Target, acyl carrier protein from Hymenobacter: MEQLIQFQVERMLRRKRRNTALQLQPTSRLVHDIGLDSIDLIELTMNLEHRFHIEIPDAELEQLRTVQDVLDCVDTHLSASHPY

Starting minibinder, 93 residues: MSRTERQVKRQLEKFERKMEREIKKNIAKQKTRKEAQVLGKKLFKHFEEKLYSLLDKIIETDGIDDEEMKRRLTNIADVIADRMEEKVKKIAN

In silico complex, binder last:
């Protein structure tokens, strides 16, 4: 289950990479390493909200720095939506 | 309007609102009207690309195969894109 979420998030980020030689790591930085600008981050979070039926507050969006931060964010909101 | 159309419209309009705020912030930093207008055109083009990319992702994720529904959803995005173009022109004026 968590591995499927990770696969989908990484696939979305892989499509956004400016440097296609970059291999995504949990420590990869969204802006510095992957090359996302603020518009890309807005689009990414909108896609995640739709895919996973969650809502990510703008303040939380501003705190996302790395791939792992994105995964933690999705996991946290999914855990709140699925108490089981 | 169908439930599907309403849900997609709501998501695209949420994206529009977030992007309008971001575009206003970036244009406000410019020193001259000419620089603001150049940036505005660039930011609108970027918004347009992302808007249709977002729509394509929603269609793919939701498994929407009906061509008439896809046409209706595209029309919704077209309206939003036209609206944002006018907003950006006013912001950069």

Binder helices 1 and 2 cover a mostly helical site where target Ile39, Ile42 and Met46 form a hydrophobic strip, bordered by His50 and the acidic Asp40, Glu43, Glu49 and Asp58. All structures and binding effects described here are computed, not measured. Each mutant is compared with the parent sequence, the best design so far, and edits carry forward only where stated.

## Mutant 1: F15W

F15W enlarges binder Phe15, which rests on target Ile42 and Met46. Computed binding goes down. The mutant cannot be placed reliably, perhaps because an indole is too bulky here.

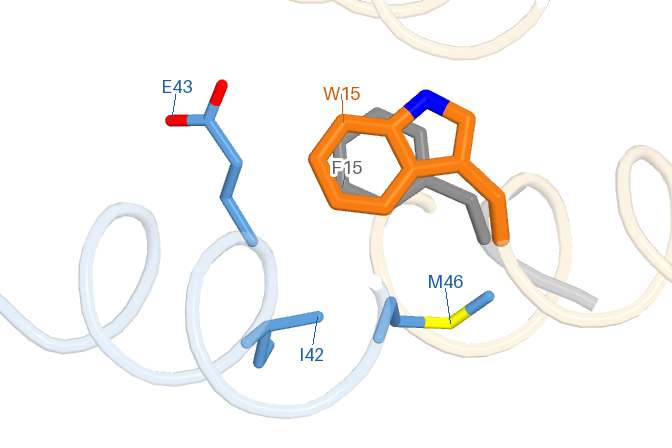
F15W near target Ile42, Glu43 and Met46, with the old side chain gray, the new one orange and target residues blue. The close-ups each come from a single predicted structure, whose polar contacts are dashed; a bond that most other predictions lack is treated as absent in the text.

## Mutant 2: Q11N, L54D, I58Y

Q11N and I58Y alter binder residues touching target His50, while L54D replaces a leucine against target Met46. Together they are expected to reduce affinity. No dependable binding mode emerges. Burying a carboxylate beside methionine may be costly, but no edit is isolated.

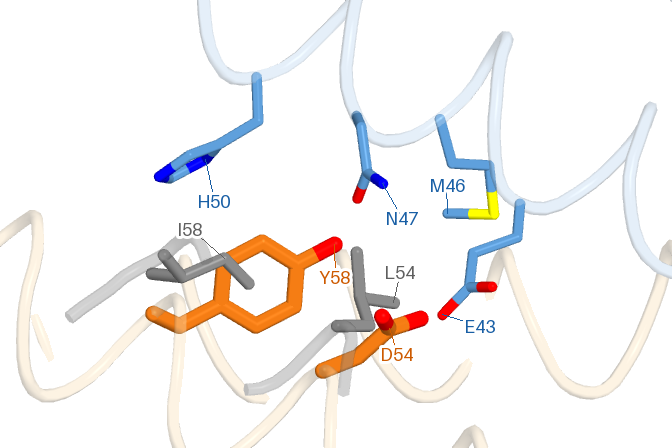
L54D and I58Y near target Glu43, Met46, Asn47 and His50.

## Mutant 3: I58H

I58H replaces the binder isoleucine lying against target His50. Computed binding is essentially unchanged. The mutant's placement is uncertain, so contacts offer no explanation.

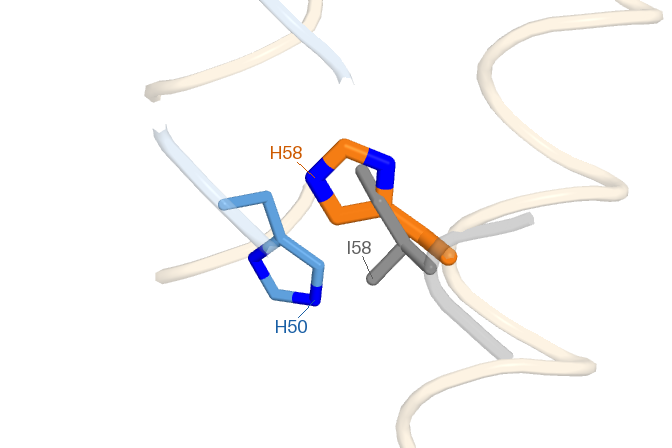
I58H beside target His50.

## Mutant 4: K57F

K57F replaces a helix 2 lysine that only grazes target Asn47. Computed binding goes up sharply, and this mutant becomes the parent sequence. Binder Phe57 nestles against target Met12, Arg15, Asn47 and His50, while binder Glu60 gains a salt bridge to target Arg15. Binder Lys50 also no longer lies near the like-charged target Lys16. The broad ring probably fills a surface that lysine left uncovered.

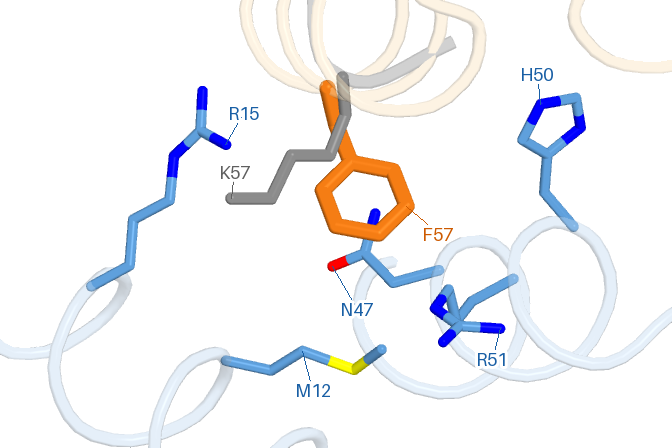
K57F among target Met12, Arg15, Asn47 and His50.

## Mutant 5: D62S

D62S shortens binder Asp62, which touches and hydrogen-bonds to target His50. The edit is expected to reduce affinity. Serine keeps the hydrogen bond, and binder Gln11 and Thr61 add their own, but binder positions 61 and 62 lose their packing against the histidine. That packing, or the negative charge, may matter more.

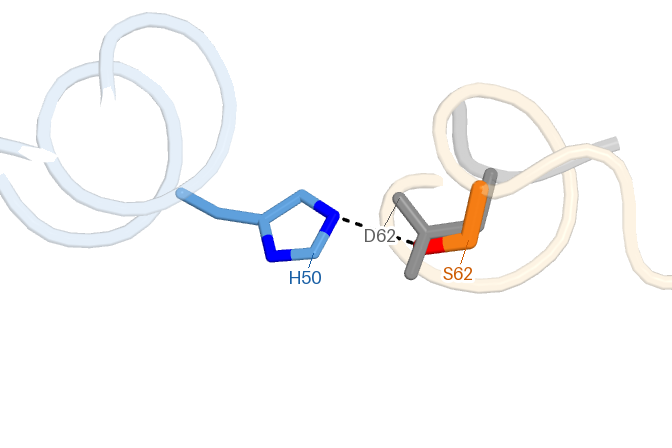
D62S beside target His50.

## Mutant 6: K50Y

K50Y removes binder Lys50, which contacts target Ile39 and forms salt bridges with Asp40 and Glu43. Computed binding goes down steeply. No reliable complex is modelled; tyrosine may be too large for this acidic spot while also forfeiting lysine's polar contacts.

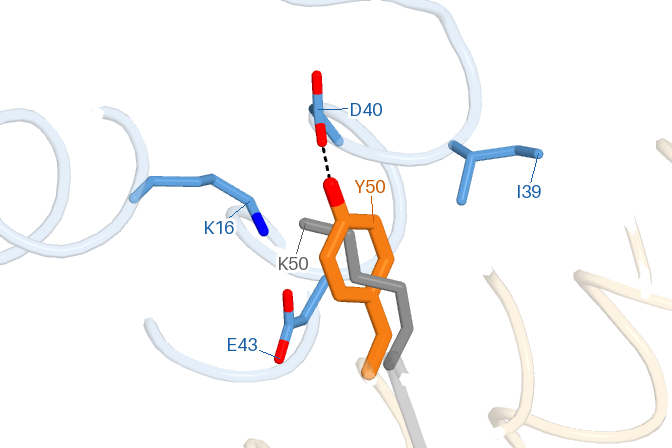
K50Y near target Lys16, Ile39, Asp40 and Glu43.

## Mutant 7: D56Y, F57N, I58V

D56Y replaces an aspartate grazing target Arg15, F57N removes the ring contacting target Met12, Arg15, Asn47 and His50, and I58V trims another neighbour of that histidine. The combination is expected to reduce affinity greatly. Binder Tyr56 finds no lasting partner, Val58 retains its contact, and Asn57 reaches only target Asn47, with a hydrogen bond. Losing the ring is a likely, though unisolated, cause.

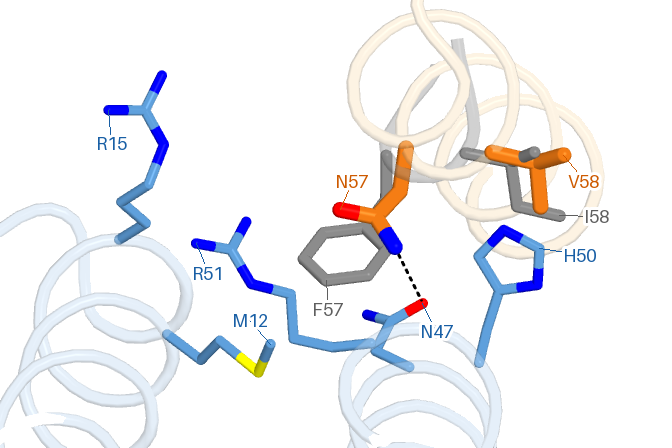
F57N and I58V near target Met12, Arg15, Asn47 and His50.

## Mutant 8: F57M

F57M alone replaces the ring spanning target Met12, Arg15, Asn47 and His50. Computed binding goes down sharply. Binder Met57 keeps only the Asn47 and His50 contacts, suggesting that hydrophobicity is insufficient without the ring's breadth.

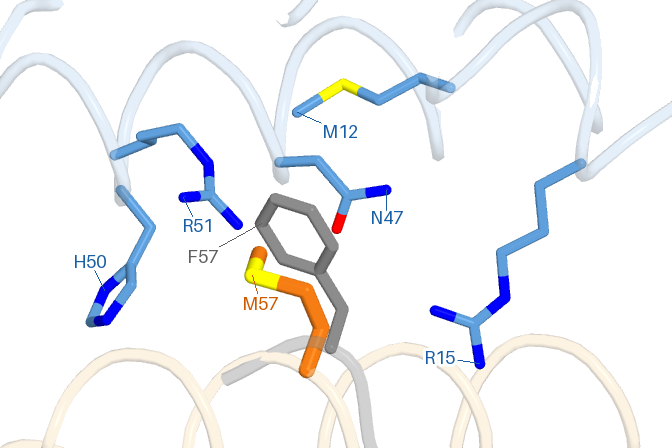
F57M among target Met12, Arg15, Asn47 and His50.

## Mutant 9: D56L

D56L changes binder Asp56, in marginal contact with target Arg15. Predicted affinity holds steady. Leucine makes no persistent contact, so this position probably lies outside the working interface.

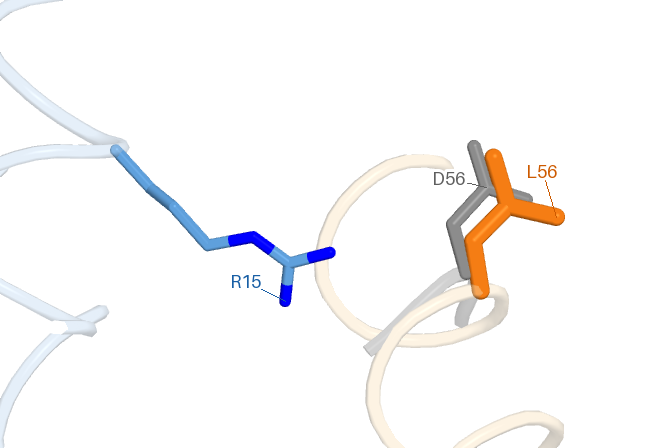
D56L near target Arg15.

## Mutant 10: F15V, F57I, E60D

F15V removes the ring on target Ile42, Glu43 and Met46, and F57I the ring between target Met12 and His50. E60D shortens the salt-bridge partner of target Arg15. Computed binding goes down by a wide margin. No trustworthy placement results, plausibly because both helices lose an aromatic anchor, although the effects cannot be separated.

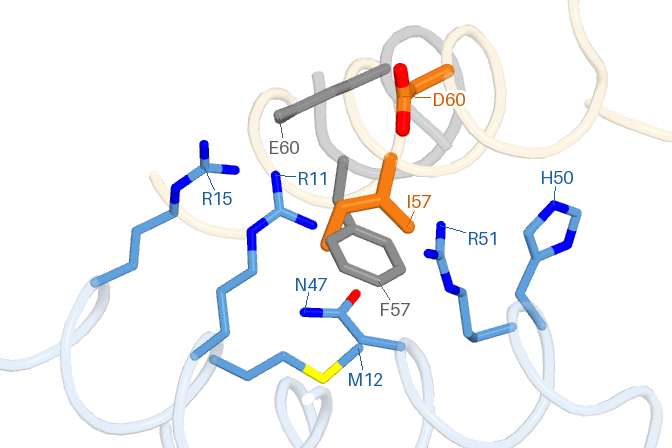
F57I and E60D near target Met12, Arg15, Asn47 and His50.

## Mutant 11: Q11K, F57V, I58V

Q11K replaces a glutamine now just brushing target Met46 and His50. F57V and I58V shrink residues against that histidine, the former also reaching target Met12, Arg15 and Asn47. These edits are expected to reduce affinity markedly. Binder Lys11 and Val58 contact target His50, but Val57 touches only target Asn47, and binder Glu60 loses its salt bridge. This again suggests dependence on the ring.

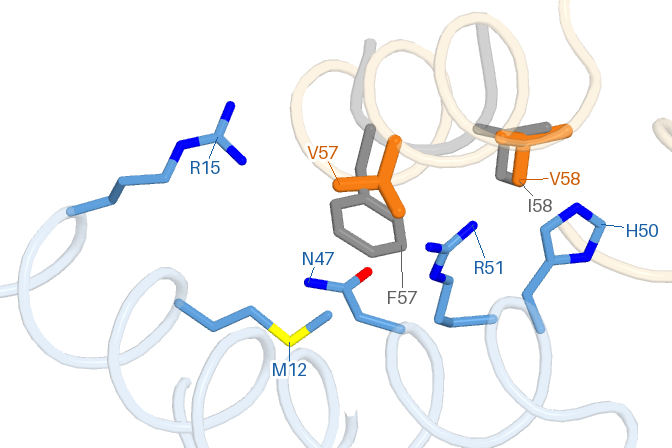
F57V and I58V near target Met12, Arg15, Asn47 and His50.

## Mutant 12: H46F

H46F replaces binder His46, which leans on target Ile39. Computed binding goes down. Phenylalanine touches the same residue, so the contacts leave the loss unexplained.

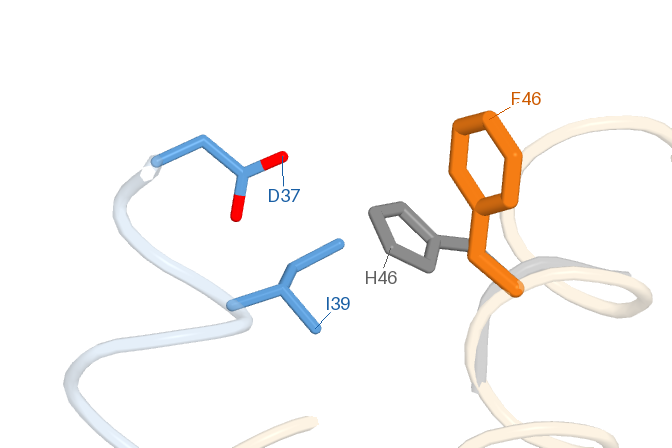
H46F near target Asp37 and Ile39.

## Mutant 13: K18R

K18R exchanges a helix 1 lysine that lies across target Ile42 and Met46 and pairs with Asp58. The edit is expected to enhance affinity and joins the parent sequence. Binder Arg18 keeps those contacts, adding a salt bridge to target Glu49 and a hydrogen bond to the backbone of target Ile56. Its branched guanidinium probably engages more acceptors at once than lysine's amine can.

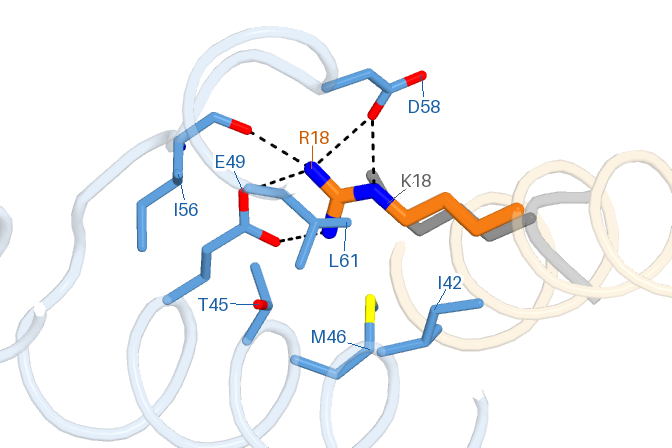
K18R among target Ile42, Met46, Glu49, Ile56 and Asp58.

## Mutant 14: T61Q

T61Q lengthens binder Thr61, which sits against target His50. Computed binding stays about level. Glutamine preserves the contact and apparently adds little.

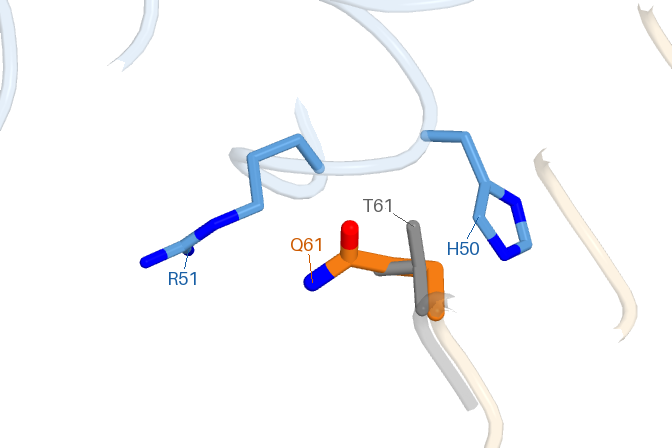
T61Q near target His50 and Arg51.

## Mutant 15: Q11E, M19V, K50H

Q11E changes the glutamine brushing target Met46 and His50, and M19V shortens a methionine on target Ile39 and Ile42. K50H replaces the lysine paired with target Asp40 and Glu43. Computed binding goes up, and all three edits enter the parent sequence.

Binder Glu11 hydrogen-bonds to target His50, and binder Val19 retains the methionine's contacts. Binder His50 touches target Ile39 and hydrogen-bonds to Asp40 and Glu43, suggesting that salt bridges are dispensable here. Target Glu43 also gains contacts with binder Phe15 and the Leu54 backbone, while binder His46 leaves target Ile39. A better polar fit may explain the gain, but no single edit can be credited.

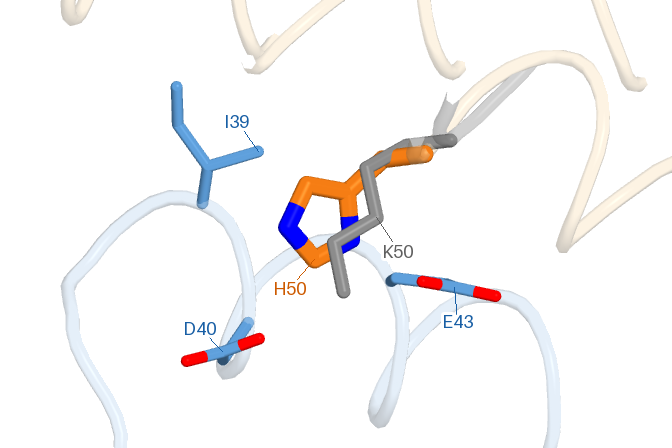
K50H near target Ile39, Asp40 and Glu43.

## Mutant 16: R18I

R18I removes the arginine that covers target Ile42 and Met46 and bonds with Glu49, Ile56 and Asp58. It is expected to reduce affinity severely. Binder Ile18 merely touches target Ile42 and Asp58, so the lost polar network is probably responsible.

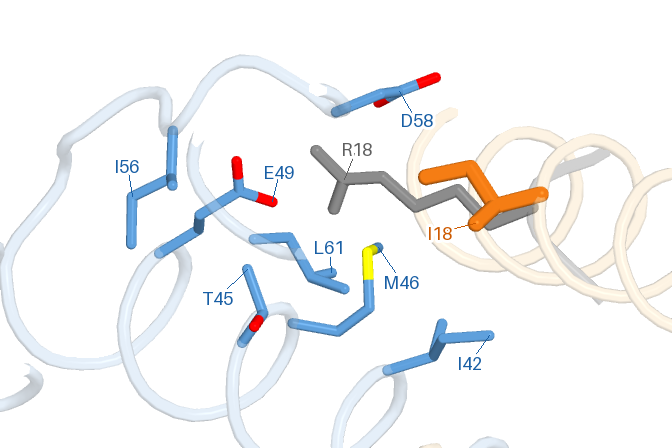
R18I among target Ile42, Met46, Glu49, Ile56 and Asp58.

## Mutant 17: L43W

L43W enlarges binder Leu43, which scarcely reaches target Ile39. Predicted affinity is much the same. Tryptophan settles against that isoleucine, but a salt bridge between binder Lys25 and target Glu62 disappears, possibly offsetting the added contact.

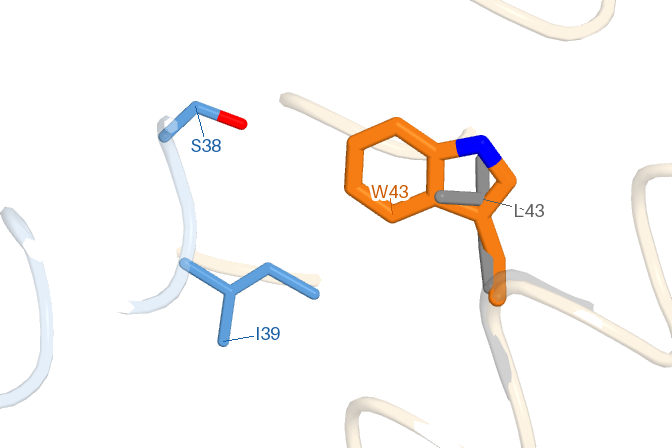
L43W near target Ser38 and Ile39.

## Mutant 18: R21Q

R21Q neutralizes binder Arg21, a salt-bridge partner of target Asp58. Computed binding shows no clear change. Glutamine hardly reaches the aspartate, but binder Arg17 takes over the pairing and may compensate.

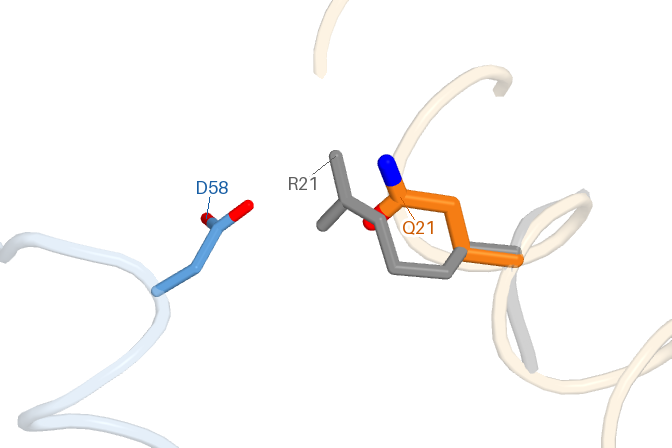
R21Q near target Asp58.

## Final design

Mutant 15 ranks best overall, carrying Q11E, K18R, M19V, K50H and K57F. Its interface is modelled with confidence, and its computed binding is far above that of the start.

Final sequence: MSRTERQVKRELEKFERRVEREIKKNIAKQKTRKEAQVLGKKLFKHFEEHLYSLLDFIIETDGIDDEEMKRRLTNIADVIADRMEEKVKKIAN

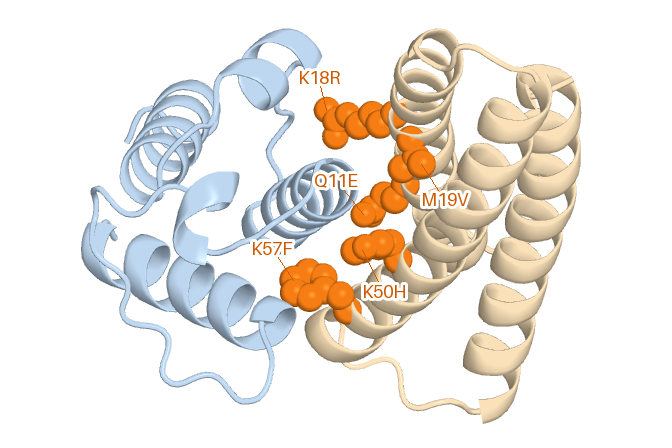
The final complex, with the target pale blue, the binder pale orange and side chains differing from the start as orange spheres.

## What the target favors

The predictions favor phenylalanine at binder position 57, spanning target Met12, Asn47 and His50, and arginine at binder position 18, linking target Glu49, Asp58 and the Ile56 backbone. Binder Phe15, Val19 and Leu54 provide nonpolar cover for the hydrophobic strip. Binder position 50 appears to need a polar partner for target Asp40 and Glu43, such as histidine or lysine, while binder Glu11 and Asp62 engage target His50 and binder Glu60 pairs with target Arg15.

Binder positions 21, 43, 56, 58 and 61 tolerate the single edits tried. The predictions disfavor the nonaromatic residues tried at 57, isoleucine at 18 and tyrosine at 50, and, less strongly, tryptophan at 15, phenylalanine at 46 and serine at 62.